# Fitting a nanobody to a DUF3168 protein

How do you grip a surface where greasy side chains sit right beside charged ones? A binder has to cover the first kind without stranding the second away from water. That is the problem posed by this site on a DUF3168 domain-containing protein from Ruminococcus. The structures and binding effects we will look at are all computed, not measured, and may be mistaken.

Here is the target: MSVLSKNLFTSIVGMFNEIIPAYFEDAAQDNEPIYCVINSPIRTGITDEDAELIAFYVDVYGNDKLFDNGEDIIDVCDNLRNRLNKSIIKALQLSGHLNFEKETPLQEAEFDINHRRQEWTARVFYYNKEGD

And here is our starting nanobody: QVQLVESGGGLVQPGGSLRLSCAASGFTVSDYTMGWFRQDPGKEREFVAALSPSGSRTAYADSVKGRFTISRDNAKNTLYLQMNNPKPEDTAVYYCARQRYAFGRLIAEDFAYWGQGTQVTVSS

This is the structural model for those sequences.
């Protein structure tokens, strides 16, 4: 992952981490009642010369054994969408914004684990400080 | 900066009522799970009530169900605890609290920001 891509996803993870504990890829959490994982970034805008468009998942997990509210994962997902949709991404040598695309409930093998997958995109502009 | 300021405590007679207020600043009260806790001297803080970010879910300690009501006014960024039919056992310092994240467990360890508390005394 390039330095610019690392800066981008560090900022994105930080934005989600203002709301619930947020992790970048491969982060099972046994003691968190609710958390999210930013997964599988794909550059879809490589052919778009105006901006880079990056698609990624936000997997939200809720553990009913630690958090007695089976419908709270829906409230969490609504909160993530409402607070972060169209939010500005600011990081070194880039700016952009987040867009919410859709949300899908997913089945987990464990009965007490709720899982919802949000699909997001980031529209990102890379630039020099002295202007384009 | 996050700040929580409780008010409205005092002396109340059994069977009366009292409303506690918690003025919040530095964050939007509807973005986080908010709660009320209470504490007797020398004991751990005890959960009293919580309100979800959407306002659609409330939780109460069994000892206060049916008597206490948590609510908020988003325009004033203020959380409330309406205490009806208080009992001498409800005498405590009451704290307003916000979770570190928008959601979490309803235990003191998951609440990161606290007010200084307001004393409620229910006469025996």
């Amino acid at each position: 992952m390039s330095v610019l891509s690392k800066n981008l996803f560090t900022s994105i993870v930080g934005m989600f981490n203002e709301i619930i504990p947020a992790y970048f890829e491969d982060a099972a959490q046994d003691n968190e009642p609710i958390y999210c994982v930013i997964n599988s970034p794909i550059r879809t805008g490589i052919t778009d010369e105006d901006a880079e468009l990056i698609a990624f998942y936000v997997d939200v997990y809720g553990n009913d054994k630690l958090f007695d509210n089976g419908e709270d994962i829906i409230d969490v997902c609504d909160n993530l969408r409402n607070r972060l949709n169209k939010s500005i991404i600011k990081a070194l040598q880039l700016s952009g914004h987040l867009n919410f695309e859709k949300e899908t409930p997913l089945q987990e093998a464990e009965f007490d684990i709720n899982h919802r997958r949000q699909e997001w995109t980031a529209r990102v502009f890379y630039y020099n400080k002295e202007g384009d | 900066q996050v700040q929580l300021v409780e008010s409205g405590g005092g002396l109340v007679q059994p069977g009366g009522s009292l409303r506690l207020s918690c003025a919040a600043s530095g964050f939007t009260v509807s973005d986080y799970t908010m709660g009320w806790f209470r504490q007797d001297p020398g004991k751990e803080r005890e959960f009293v009530a919580a309100l979800s970010p959407s306002g659609s879910r409330t939780a109460y300690a069994d000892s206060v169900k049916g008597r206490f009501t948590i609510s908020r006014d988003n325009a004033k960024n203020t959380l409330y605890l309406q205490m009806n039919n208080p009992k001498p056992e409800d005498t405590a310092v009451y704290y307003c609290a916000r979770q570190r994240y928008a959601f979490g467990r309803l235990i003191a360890e998951d609440f990161a920001y606290w007010g200084q508390g307001t004393q409620v005394t229910v006469s025996s």

We number each chain sequentially, without an antibody numbering scheme. At the outset, the binder's CDR3 lies against the target's N17 to P21 stretch and reaches V76 and N79 on a helix. CDR1 meets the target's R83, and CDR2 meets E71 and D72.

## D31S and T58S

The binder's D31, in CDR1, rests against the target's R83 and shares a backbone hydrogen bond with it. T58, in CDR2, has no lasting contact. Both become serine.

The modelled interaction gets stronger, and we carry both replacements forward. S31 keeps the hydrogen bond, S58 brushes the target's F67, and the binder's R57 now reaches D75. CDR2 may have settled differently, but we cannot credit either replacement alone.

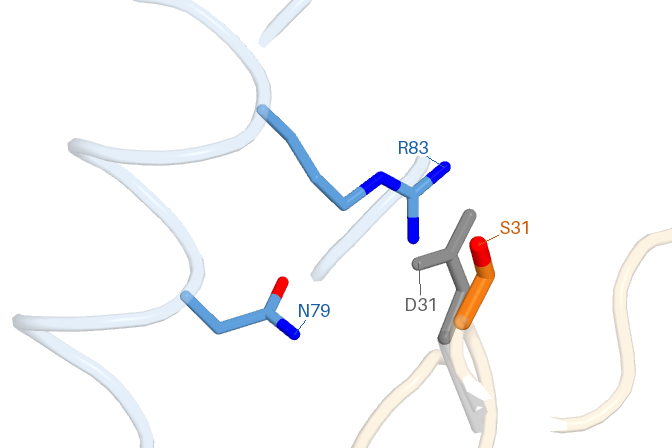
D31S near the target's N79 and R83, with the old side chain gray, the new one orange and target residues blue. Here and below, any dashes link polar atoms that lie close in one sampled model; the text goes by what most predictions agree on, which may be fewer bonds.

## R57N

In CDR2, R57 now lies against the target's F67 and E71, hydrogen-bonds to N69 and forms a salt bridge with D75. We shorten it to a neutral amide.

This is expected to enhance affinity, so we keep it. N57 still touches F67 and hydrogen-bonds to N69 and D75. The binder's S52 and S54 also gain bonds to D75, while T33 reaches F67. The smaller residue probably lets its neighbours approach, repaying the lost salt bridge.

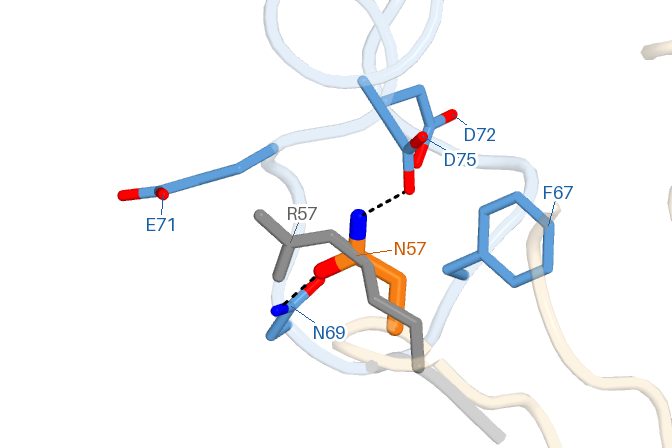
R57N with the target's F67, N69, E71, D72 and D75.

## F103T

Now to CDR3, where the ring of F103 contacts the target's I20, F67, D75, V76 and N79. We try threonine.

The predicted effect is strongly negative, and no reliable bound arrangement emerges. A short, partly polar side chain probably cannot span this largely hydrophobic hollow.

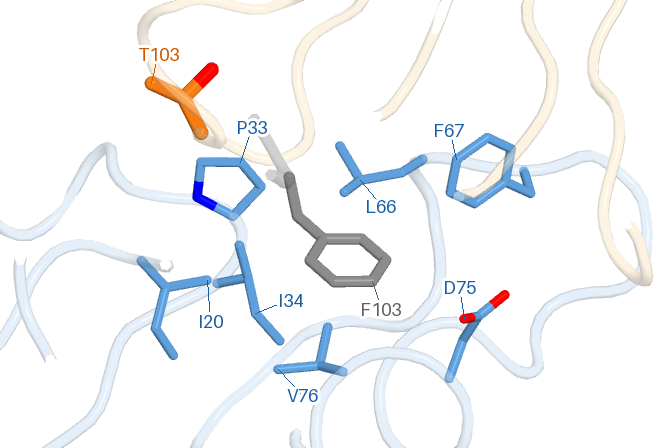
F103T laid onto the earlier design's pose, with the target's I20, F67 and V76 among the residues shown.

## F103G

Glycine at the same position removes the side chain that reached I20, F67 and V76.

This design also falls far behind in the prediction, with its placement uncertain. Taken together, the two replacements suggest that the ring is an anchor.

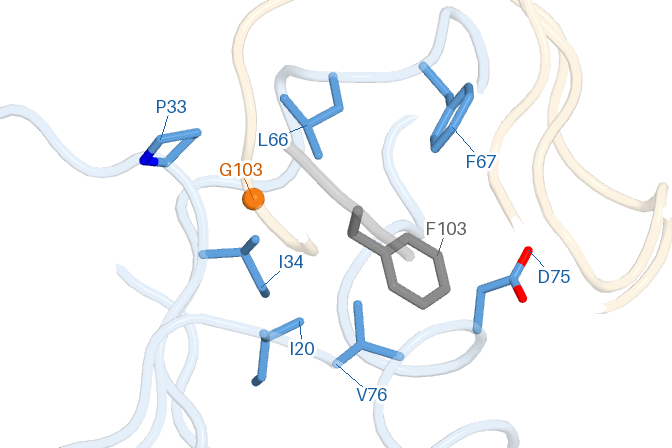
F103G superimposed on the earlier pose, beside the target's I20, F67 and V76.

## P53R

P53, in CDR2, only grazes the target's D75 and N79. We replace it with arginine.

The replacement is predicted to be very harmful, leaving no trustworthy complex to inspect. Proline restricts the backbone, so it may be shaping the loop even while touching little.

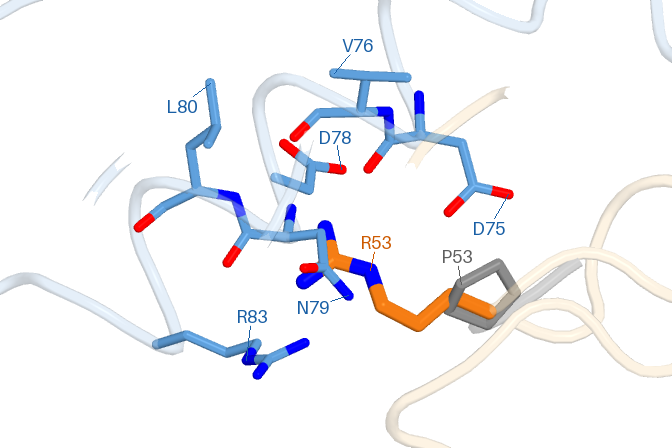
P53R placed on the earlier pose, near the target's D75, N79 and R83.

## N57D

N57 sits against the target's F67 and hydrogen-bonds to N69 and D75. Aspartate has nearly the same shape, with a negative charge.

The modelled interaction gets much weaker, and the binding geometry is unresolved. Aspartate lacks the amide's hydrogen-bond donor and would face D75, so repulsion is a likely cause.

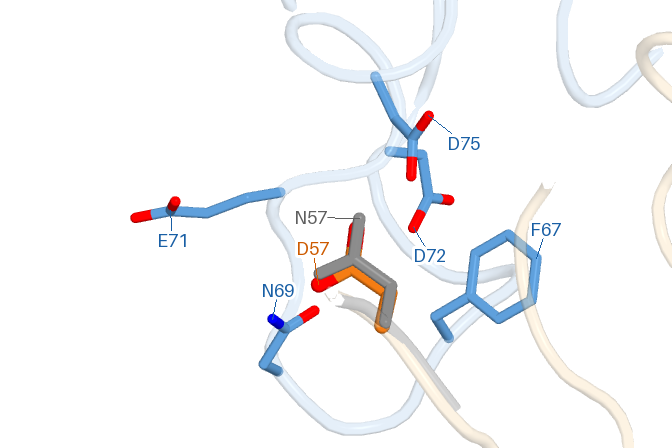
N57D laid onto the earlier pose, among the target's F67, N69, E71, D72 and D75.

## A102L

In CDR3, A102 touches the target's I19, and their backbones share a hydrogen bond. We enlarge it to leucine.

We expect this to reduce affinity sharply. L102 adds a backbone bond with E18 and contact with R83, but the binder's S31 loses its bond to R83, and S52 and S54 lose theirs to D75. The extra bulk seems to push the other loops out of position.

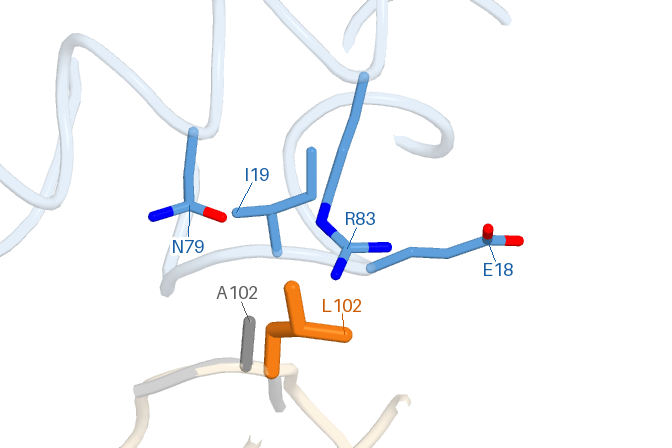
A102L with the target's E18, I19, N79 and R83.

## Y101L

Next door, Y101 covers the target's N17, I19, I20 and P21. Here too we try leucine.

This comes out ahead in the prediction and becomes the best design so far. L101 contacts E18, I20 and P21. The binder's F103 gains a backbone bond with I19, and L106 reaches the target's L66, although CDR2 gives up some contact. Removing the ring may let CDR3 sit closer.

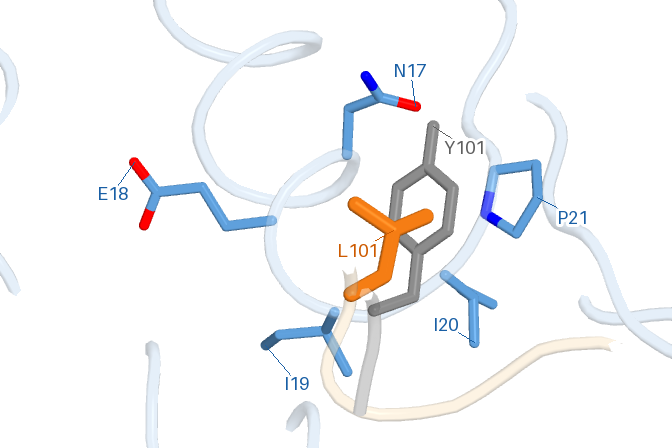
Y101L along the target's N17 to P21 stretch.

## N57R and L101R

N57 bonds to the target's N69 and D75, while L101 lies on E18, I20 and P21. Both become arginine.

The pair is predicted to be harmless but no improvement, so we leave it behind. R57 forms a salt bridge with E71 and bonds to the backbone of G70. R101 lies along the whole N17 to P21 stretch and hydrogen-bonds to N17. Since arginine at 57 did worse than asparagine earlier, opposing effects could be cancelling here.

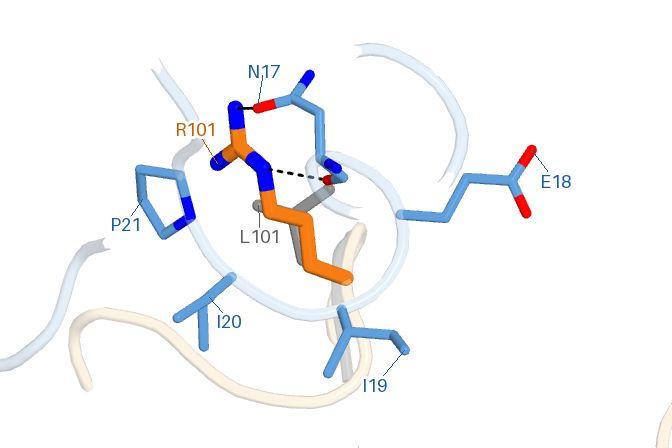
L101R beside the target's N17, E18, I19, I20 and P21.

## S31N and P53T

S31 has its backbone bond with the target's R83, and P53 lightly touches N79. They become asparagine and threonine, respectively.

Together, their predicted effect is heavily negative. N31 keeps the bond and leans on R83, and T53 hydrogen-bonds to E71. However, the binder's T33 leaves F67, S54 loses D75, and framework residue Y60 loses its backbone bond with D68. A rearranged CDR2 would fit with P53R, though either replacement could be responsible.

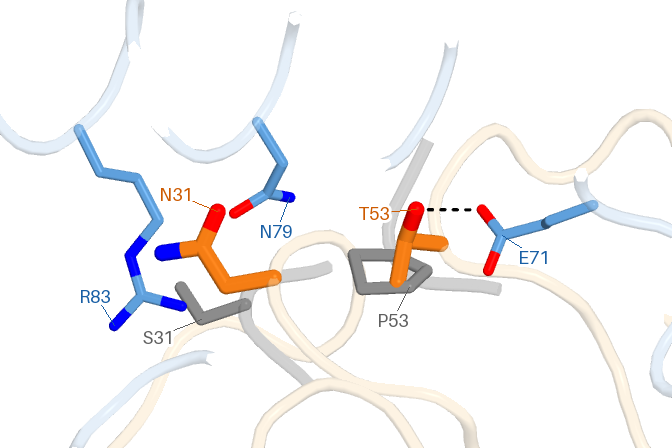
S31N and P53T with the target's E71, N79 and R83.

## L101I and A102R

L101 touches the target's E18, I20 and P21, and A102 pairs its backbone with those of E18 and I19. We put isoleucine at 101 and arginine at 102.

This design comes out far behind in the prediction, without a dependable docked structure. Crowding at 102 would echo A102L, but isoleucine's branching near the backbone could also matter.

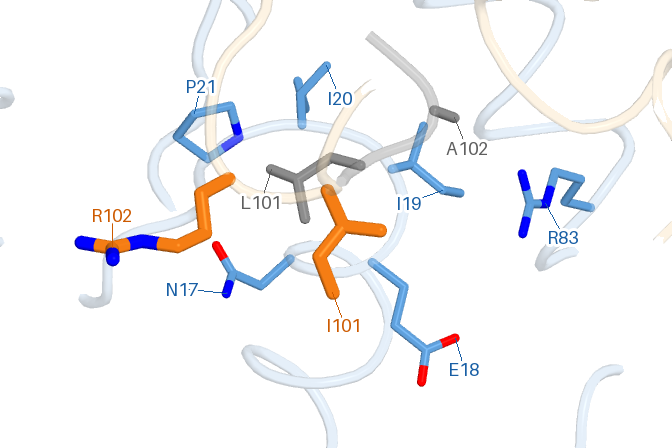
L101I and A102R set on the earlier pose, near the target's N17 to P21 and R83.

## L106Q

Further along CDR3, L106 rests on the target's L66. We substitute glutamine.

Predicted affinity is essentially unchanged, and we stay with leucine. Q106 hydrogen-bonds to the backbone of L66. CDR2 gains contact with N69, while its S52 and S54 lose their bonds to D75. These exchanges appear to balance.

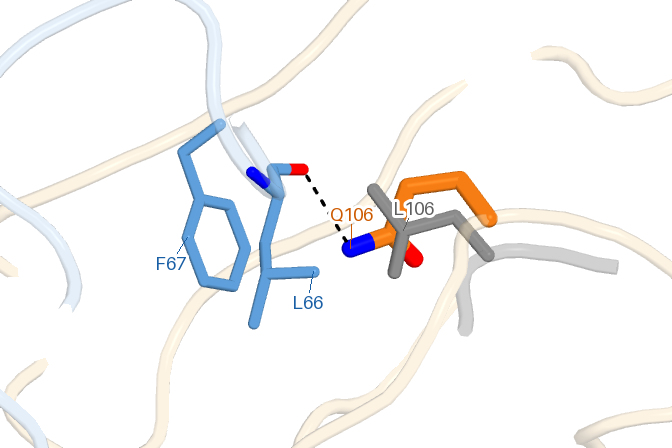
L106Q next to the target's L66 and F67.

## L101F

We return to L101, against the target's E18, I20 and P21, and try phenylalanine.

This is expected to reduce affinity greatly. F101 touches N17, I19, I20 and P21, just as tyrosine did. Both rings do worse than leucine, suggesting that shape matters more than hydrophobicity alone. The contacts do not explain why the penalty is so large.

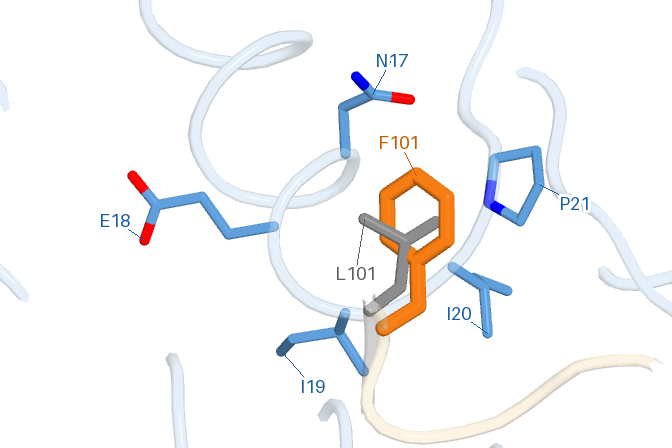
L101F against the target's N17 to P21 stretch.

## N57V

N57 touches the target's F67 and bonds to N69 and D75. Valine offers a compact, nonpolar alternative.

The modelled interaction weakens drastically, and the binder cannot be placed with confidence. Valine might suit F67, but its side chain cannot hydrogen-bond, which probably leaves N69 and D75 unsatisfied.

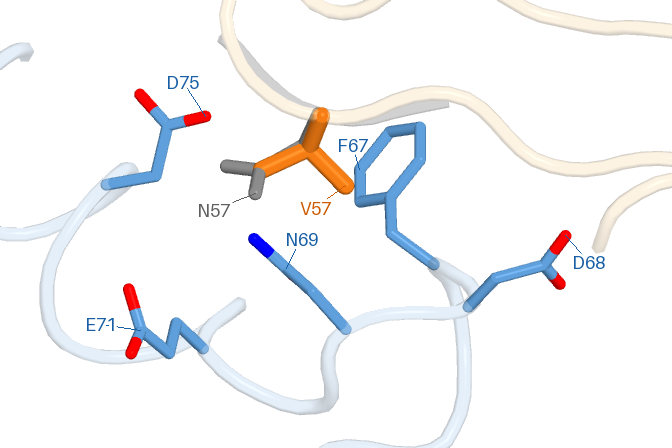
N57V overlaid on the earlier pose, with the target's F67, D68, N69, E71 and D75.

## N57D with L101 present

We put aspartate in place of the amide that bonds to the target's N69 and D75, this time with leucine at 101.

Again it is predicted to be very harmful, with no credible pose. The change in CDR3 apparently does nothing to relieve the likely charge conflict.

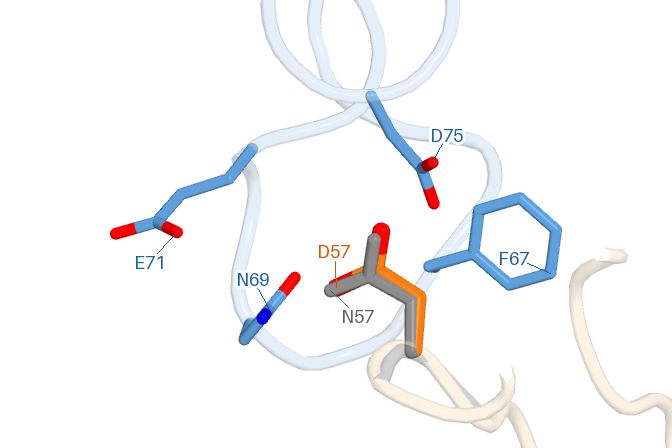
N57D laid onto the earlier pose, near the target's F67, N69, E71 and D75.

## What this target asks of a binder

The best design overall carries D31S, R57N, T58S and Y101L. It comes out far ahead of the start in the prediction, and its interface is modelled with confidence.

Its sequence is: QVQLVESGGGLVQPGGSLRLSCAASGFTVSSYTMGWFRQDPGKEREFVAALSPSGSNSAYADSVKGRFTISRDNAKNTLYLQMNNPKPEDTAVYYCARQRLAFGRLIAEDFAYWGQGTQVTVSS

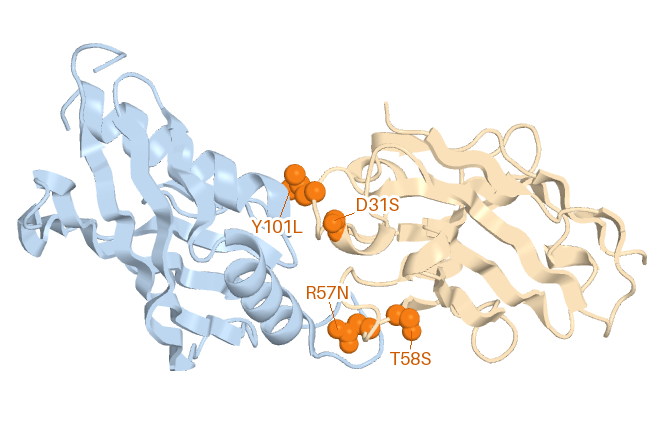
The final complex, with the target pale blue, the binder pale orange and side chains that differ from the start as orange spheres.

In CDR3, the predictions favor a large hydrophobic anchor, F103, among the target's I20, F67 and V76. They favor a small residue at 102, whose backbone pairs with E18 and I19, and leucine over an aromatic ring at 101. Position 106 accepts leucine or glutamine.

In CDR2, they favor neutral hydrogen-bond donors facing the target's D75, namely N57 supported by S52 and S54, with proline retained at 53. Around this core, the binder's S31 holds R83, T33 and A59 help cover F67, and S58, Y60 and K65 engage D68.

What the predictions disfavor is shrinking the anchor, crowding 102, or putting an acidic or purely nonpolar side chain at 57. On this surface, a new contact seems worthwhile only if the neighbouring loops can stay seated.